Biochemist: This site on a bacterial aromatic ring-cleaving dioxygenase mixes charged loop residues with prolines, histidines and aliphatic side chains, so a binder must satisfy polar groups while covering greasy ones. We begin with an 83-residue minibinder.

The target is: METTSTAAQPHRLNAIASFHAHIYFDDVTRSEAERLRQWIADRFVVTLGRWHDGLVGPHERPMYQVAFAVEVFPMLVPWLMLNHGRLSVLVHPNTTQPLADHTAHALWIGPPLGIRGDNLPEHSDAELPREPNTTPTIAA

The starting binder is: DPDDPSNNNVDVLVDDPNLELVEQNITRIPSDKPGEKRYRLRLRLRDKKTGEVREYTVTVTKRGGHQELESEQGVPVTLLPIW

This is the structural model for those sequences.
């Protein structure tokens, strides 16, 4: 009976504090990922994370993270659709539900990859936008 | 193993363009509170002009799905979840 008051309602957009894109690579595609990283840095106001050649966190491939604010999404994400080459890219929101953000809420560009959900918390503070570390000089 | 230090690492951004990260290490440290897990993140940053390397320590505390970061005053980095 009380569950009938729970008719499904959409999540609100303000649940999204920011986004990540993860650019995955391997030994064969590493140079392509390096080029893509530079292309992003030259064109978008984002926060580029470290380059991880070893496996870390929930990621099953080497990767680097691109953190960005909500207002960057409509430029960066379509640009990645055109320019990811053969790389896999995970785009996910940052909400208070990290596990869901990497699974149910995830957007894949290119071939989807496995994500180890067992080392993701179900609840966390939502990641706010970070101070960007790029200074773009080229129009997207 | 979700408690393995490597699974609890963080992404580290260097706030000062004259510094670069040359080493990042995370280890588990004791916690006296049930349900709490603590990690020590050691960072070595090199001054690009002088070559001097300094070491910084950040404590990461996790409990109940929440994460708190405690760092020494003046640590010139920003921490992001690696996920």
């Amino acid at each position: 009976m009380e569950t009938t008051s729970t008719a499904a309602q959409p999540h609100r957009l303000n649940a999204i504090a920011s986004f990540h894109a993860h650019i995955y690579f391997d030994d064969v595609t590493r140079s392509e990922a390096e080029r893509l990283r530079q292309w992003i840095a030259d064109r978008f106001v984002v926060t580029l994370g470290r380059w991880h050649d070893g496996l870390v966190g929930p990621h099953e491939r080497p990767m680097y993270q691109v953190a960005f604010a909500v207002e960057v999404f409509p430029m960066l994400v379509p640009w990645l659709m055109l320019n990811h080459g053969r790389l896999s890219v995970l785009v996910h929101p940052n909400t208070t539900q990290p596990l869901a953000d990497h699974t149910a809420h995830a957007l894949w560009i290119g071939p989807p990859l496995g994500i180890r959900g067992d080392n993701l918390p179900e609840h966390s503070d939502a990641e706010l936008p970070r101070e960007p570390n790029t200074t773009p000089t080229i129009a997207a | 193993d979700p408690d393995d230090p490597s699974n609890n690492n963080v992404d580290v951004l260097v706030d000062d363009p004259n510094l670069e990260l040359v080493e990042q290490n995370i280890t588990r440290i004791p916690s006296d509170k049930p349900g709490e897990k603590r990690y020590r993140l050691r960072l070595r940053l090199r001054d690009k002009k002088t070559g001097e390397v300094r070491e910084y320590t950040v404590t990461v505390t996790k409990r109940g799905g929440h994460q708190e970061l405690e760092s020494e005053q003046g640590v010139p980095v920003t921490l992001l979840p690696i996920w």

Where do they meet?

Structural biologist: All the structures and binding outcomes here are computed predictions, not measurements. The binder's last strand and tail, L79 to W83, make backbone hydrogen bonds to the target, with I82 and W83 adding side-chain packing. Binder D11, L21 and Q24 gather around target R50, while binder N7 meets target N119.

Biochemist: Does L79P raise, lower or preserve binding?

Structural biologist: It is predicted to lower it. The backbone of L79 hydrogen-bonds to target R130, and with proline the binder cannot be placed reliably. Proline lacks an amide hydrogen and restricts the backbone, which may distort this strand.

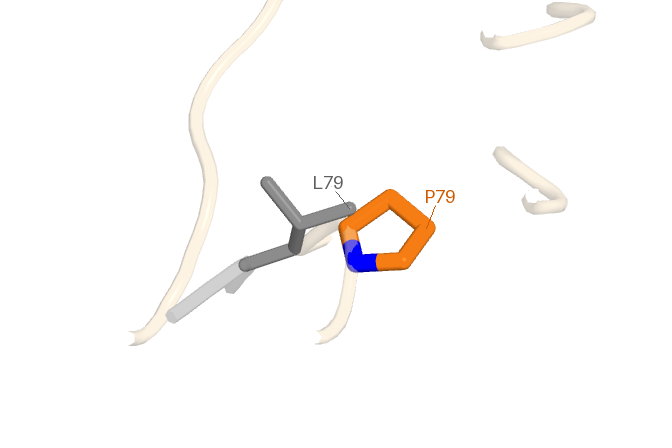
Binder swap L79P, with the old side chain gray and the new one orange; target residues, blue in close-ups, are too distant to appear here. Here and below, any dashes link polar atoms that lie close in one sampled model; only those that persist from model to model count as bonds in the text.

Biochemist: Would you rate D11Y+I82S positive, negative or null for affinity?

Structural biologist: Negative, by prediction. D11, on the first strand, lies against target G49 and R50 and hydrogen-bonds to the R50 backbone, while I82 rests on target H52 and V56. This design has no dependable pose, and either swap could be responsible.

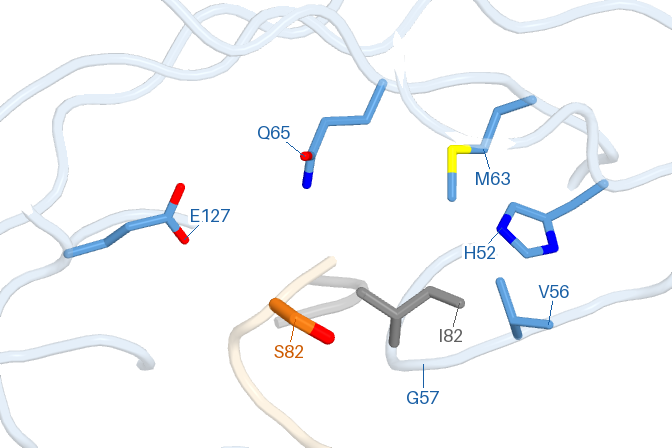
I82S near target H52, V56 and Q65.

Biochemist: Does W83L do anything to binding at all?

Structural biologist: Yes, it weakens predicted binding. The terminal tryptophan nestles among target P58, P98, H102, L120 and P121. Leucine leaves the docking uncertain, perhaps because it is too small to span that patch.

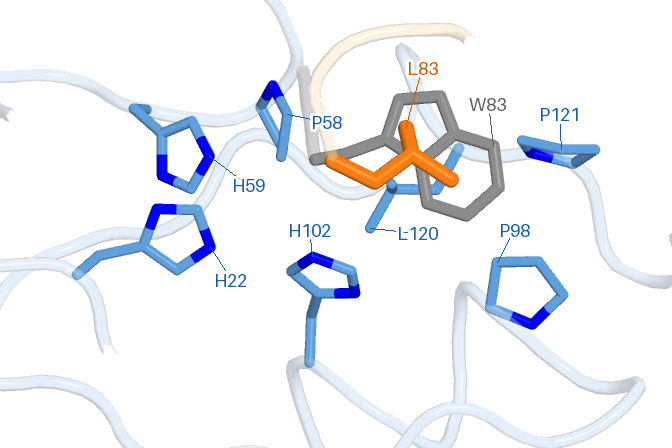
W83L among target P58, P98, H102, L120 and P121.

Biochemist: What is the expected outcome of I82N?

Structural biologist: Diminished binding is expected. Isoleucine offers hydrocarbon to target H52 and V56. Asparagine is similar in size but polar, which probably suits that surface poorly, and no clear binding mode emerges.

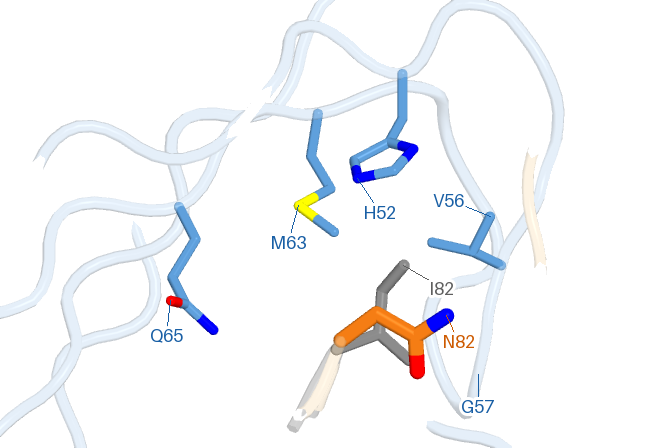
I82N beside target H52, V56 and M63.

Biochemist: Imagine a version differing only by W83K. How would its affinity compare?

Structural biologist: Its computed affinity is far lower than the starting binder's, and its placement is unresolved. A flexible, charged chain presumably cannot replace a broad ring against the target's prolines and leucine.

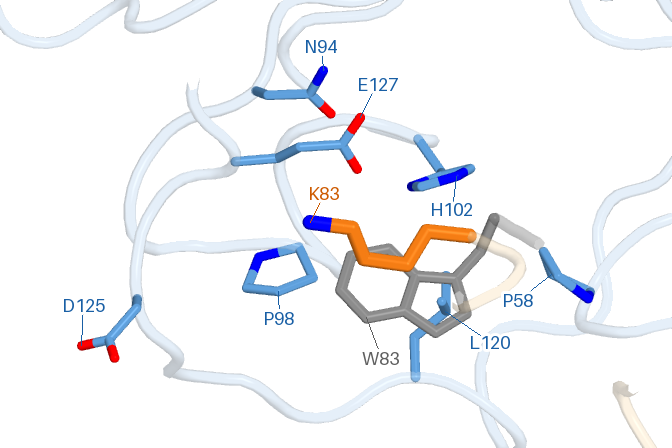
W83K with target P58, P98, H102 and L120.

Biochemist: Do you estimate that D1E+I82K improves, impairs or maintains binding?

Structural biologist: It likely impairs it, as modelled, leaving no trustworthy pose. Binder D1 has no lasting target contact, so I suspect the charge introduced beside target H52 and V56, though neither swap is isolated.

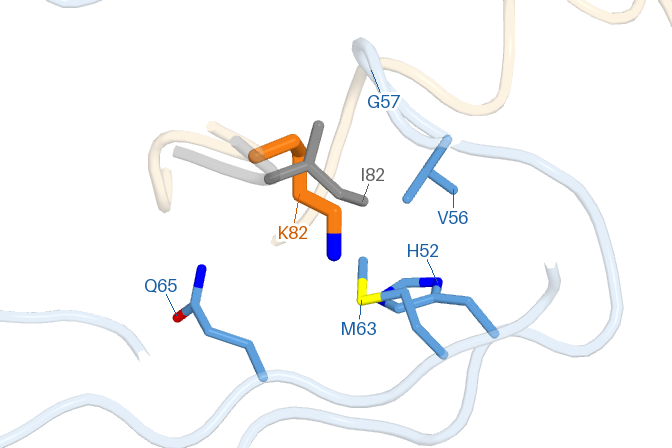
I82K near target H52, V56 and M63.

Biochemist: Does V12W+P81L raise, lower or preserve binding?

Structural biologist: It preserves predicted binding. V12 only grazes target R50, whereas tryptophan leans on it. L81 keeps proline's backbone bond to target Q65 and adds packing against E127. Binder D11 gains a salt bridge to target R50, but binder L21 loses contact with that arginine. These changes may offset each other, and the starting binder remains the current lead.

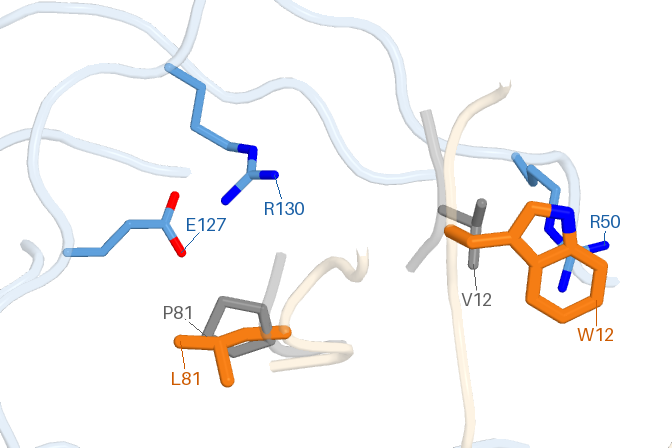
V12W+P81L with target R50, E127 and R130.

Biochemist: How would you rate W83Q for affinity?

Structural biologist: Negative, the prediction says, with no settled pose. Glutamine can hydrogen-bond, but like leucine and lysine it lacks the flat face that the patch around target P98 and H102 seems to prefer.

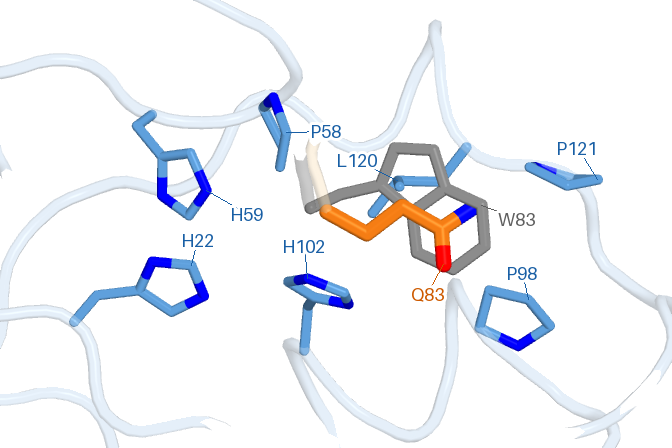
W83Q among target P58, P98, H102 and P121.

Biochemist: Does L21Q do anything to binding?

Structural biologist: Yes, it weakens modelled binding. L21, on the second strand, presses against target R50. With glutamine the arrangement becomes uncertain, possibly because an amide covers arginine's hydrocarbon stem less well.

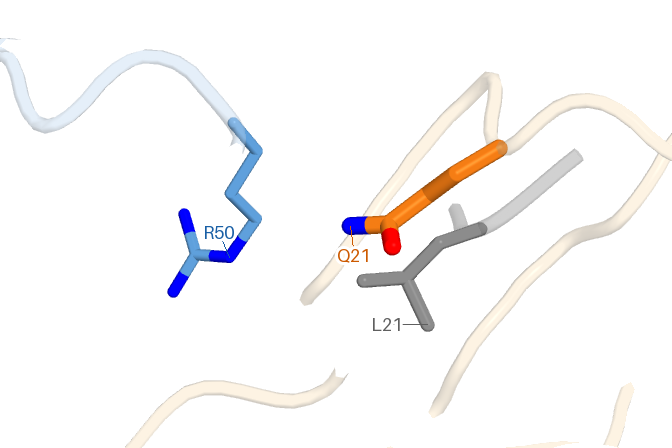
L21Q beside target R50.

Biochemist: What should we expect from N7H+D11S?

Structural biologist: Probably diminished binding, by computation. N7, in a loop, touches and hydrogen-bonds to target N119. Histidine changes that geometry, while serine removes the charge beside target R50. Without a reliable pose or separate swaps, I cannot apportion the loss.

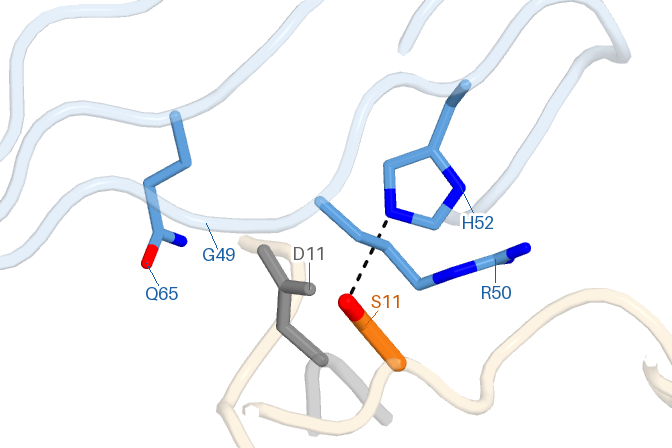
D11S near target G49, R50, H52 and Q65.

Biochemist: Imagine the current lead with only D11Y. How would it compare?

Structural biologist: Predicted affinity is lower, and the docking is unclear, so this swap hurts even with I82 intact. Tyrosine removes the carboxylate and may crowd target G49 and R50.

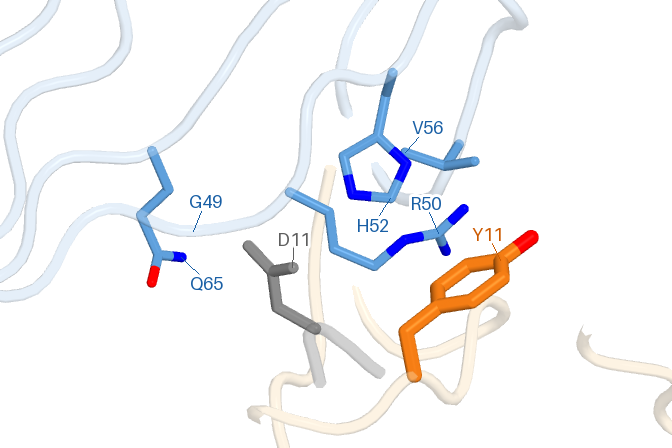
D11Y laid onto the earlier design's pose, with target G49, R50, H52 and Q65.

Biochemist: Would L21F+P81R improve, impair or maintain binding?

Structural biologist: It is predicted to improve it. F21 retains leucine's packing against target R50. R81 keeps the backbone bond to target Q65, hydrogen-bonds to S124 and the D125 backbone, and forms a salt bridge with E127. Target R50 also gains a salt bridge from binder D11 and a backbone bond from binder V12. Arginine looks well matched to that acidic loop, though neither swap earns the credit alone. Both enter the current lead.

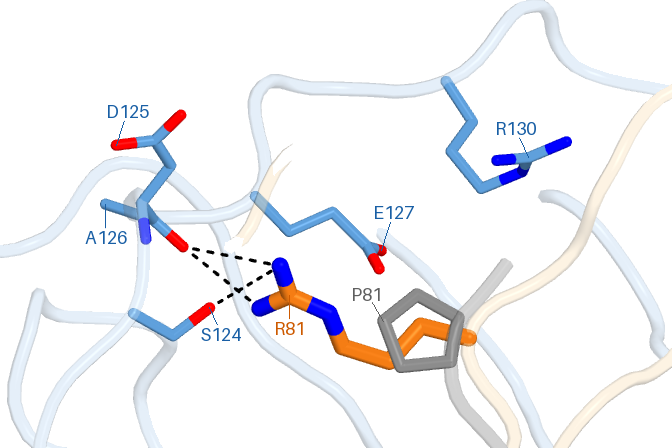
P81R beside target S124, D125 and E127.

Biochemist: Does P76K raise, lower or preserve binding?

Structural biologist: It raises predicted binding greatly and is carried forward. Neither residue at this loop position holds a steady target contact, so direct contacts don't explain it. Elsewhere, binder D3 gains a hydrogen bond to target S124, and binder D11 regains its contacts with target G49 and the R50 backbone. Binder V12 loses its backbone bond, and binder L80 leaves target R130. Removing proline might let the loop settle differently.

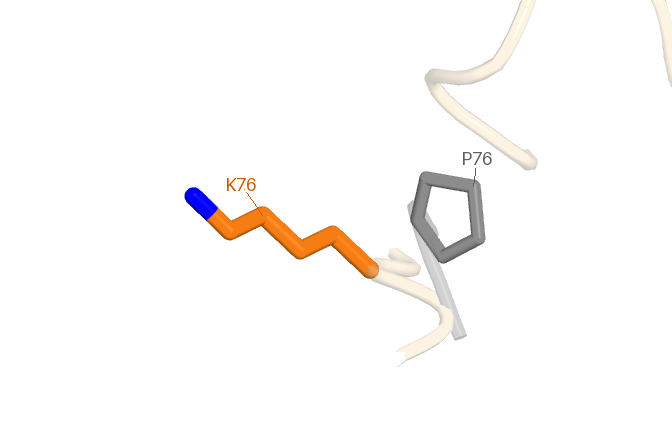
P76K, with the old binder laid onto the new pose and no target residue near enough to draw.

Biochemist: Is D11N+V12I positive, negative or null for affinity?

Structural biologist: Strongly negative in the prediction. In the current lead, D11 forms a salt bridge with target R50 and hydrogen-bonds to its backbone and to target H52 and Q65. Asparagine keeps the backbone and H52 bonds but loses the salt bridge and the Q65 bond. Binder position 12 merely brushes R50 either way. The missing charge is the likelier cause, although the swaps come together.

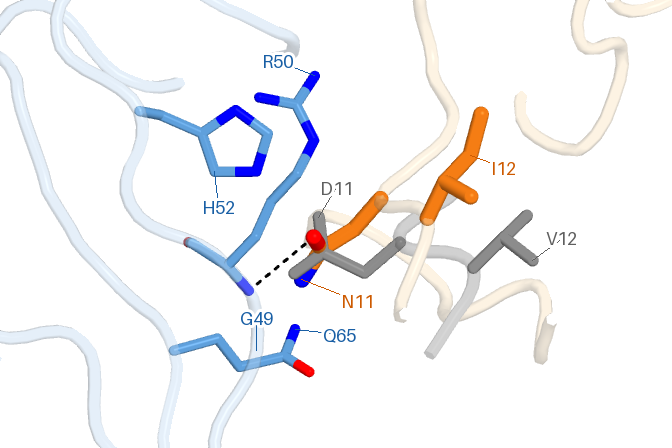
D11N+V12I with target G49, R50, H52 and Q65.

Biochemist: Does L80F change binding at all?

Structural biologist: Yes, it weakens computed binding. L80, on the last strand, fits against target H20, Q65 and A67. Phenylalanine keeps Q65 but trades the others for target G49 and R130, and binder G65 loses its backbone bond to target D125. The ring may be too bulky for leucine's niche.

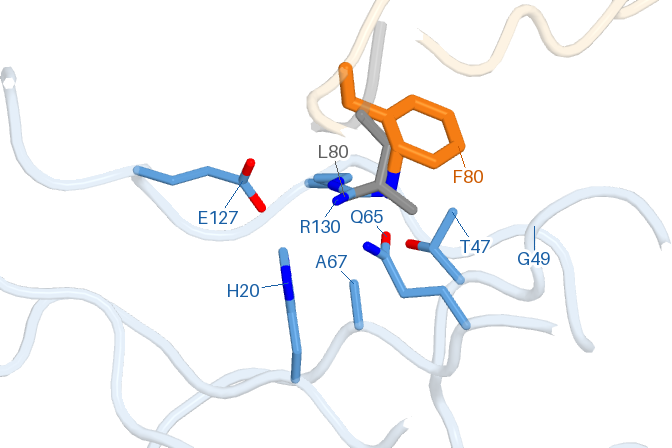
L80F among target H20, G49, Q65, A67 and R130.

Biochemist: What is the expected outcome of D11L?

Structural biologist: Greatly diminished binding is expected, with no credible placement. Leucine branches like aspartate, but its side chain can neither pair with target R50's charge nor hydrogen-bond to target H52 and Q65. Shape alone seems insufficient.

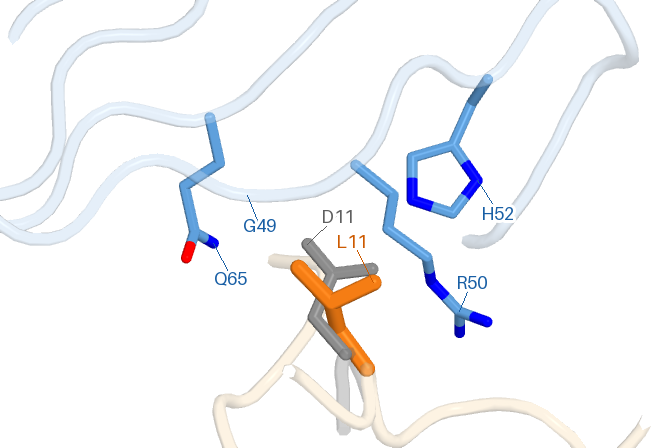
D11L beside target G49, R50, H52 and Q65.

Biochemist: Suppose the only difference is R63K. How does affinity compare?

Structural biologist: Modelled affinity is roughly unchanged. This fourth-strand position stays positive and has no persistent target contact with either residue. The current lead keeps arginine.

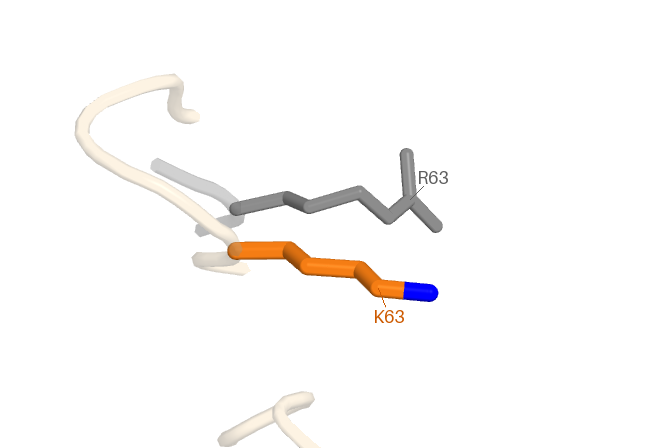
R63K, with no target residue close enough to show.

Biochemist: What is your estimate for G64F?

Structural biologist: It likely maintains binding, as computed. The loop glycine just skims target D125, and phenylalanine finds no steady partner, so the ring apparently adds nothing. Glycine stays.

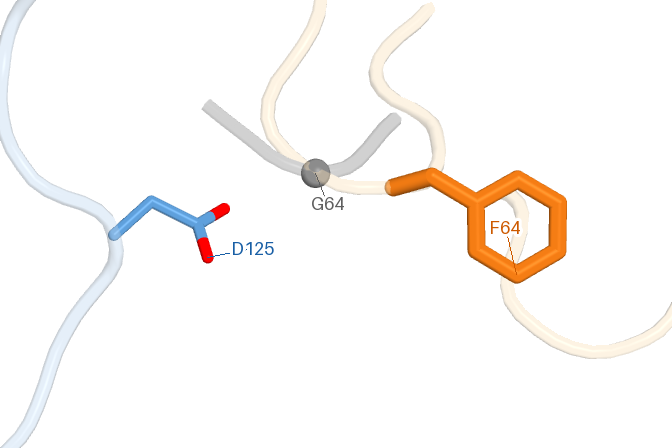
G64F near target D125.

Biochemist: Does I82L raise, lower or preserve binding?

Structural biologist: It raises predicted binding and is kept. In the current lead, I82 rests on target V56 but no longer on H52. Leucine reaches both and retains the backbone bond to target H59. Binder D11 also gains packing against target H52, and binder L80 against target T47 and R130. Moving the branch outward by one carbon may improve the fit while keeping the position nonpolar.

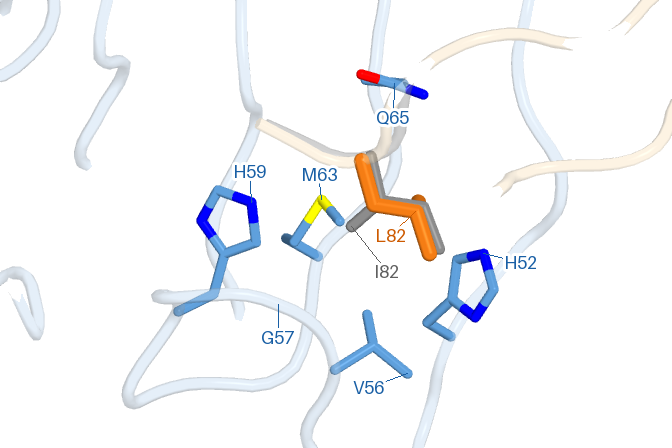
I82L beside target H52, V56 and H59.

Biochemist: Which design is best overall?

Structural biologist: The one carrying L21F+P76K+P81R+I82L, which is predicted to bind far better than the start and has a confidently modelled interface.

Its sequence is: DPDDPSNNNVDVLVDDPNLEFVEQNITRIPSDKPGEKRYRLRLRLRDKKTGEVREYTVTVTKRGGHQELESEQGVKVTLLRLW

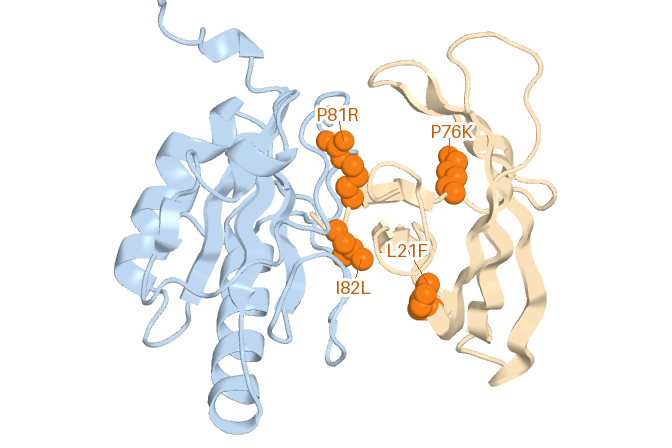
The final complex, with the target pale blue, the binder pale orange and side chains that differ from the start as orange spheres.

Biochemist: So what does this target want from a binder?

Structural biologist: The predictions favor an interface carried by binder position 11 and positions 79 to 83. They favor aspartate at 11, facing target R50, H52 and Q65; leucine over phenylalanine at 80; leucine at 82 against target H52 and V56; and tryptophan at 83 across the proline-rich patch. Arginine at 81, reaching target E127, is favored together with phenylalanine at 21, against target R50. Lysine is strongly preferred to proline at 76, for reasons that remain unclear.

They argue against proline at 79, glutamine at 21, polar or charged residues at 82, giving up the ring at 83, and removing the carboxylate at 11.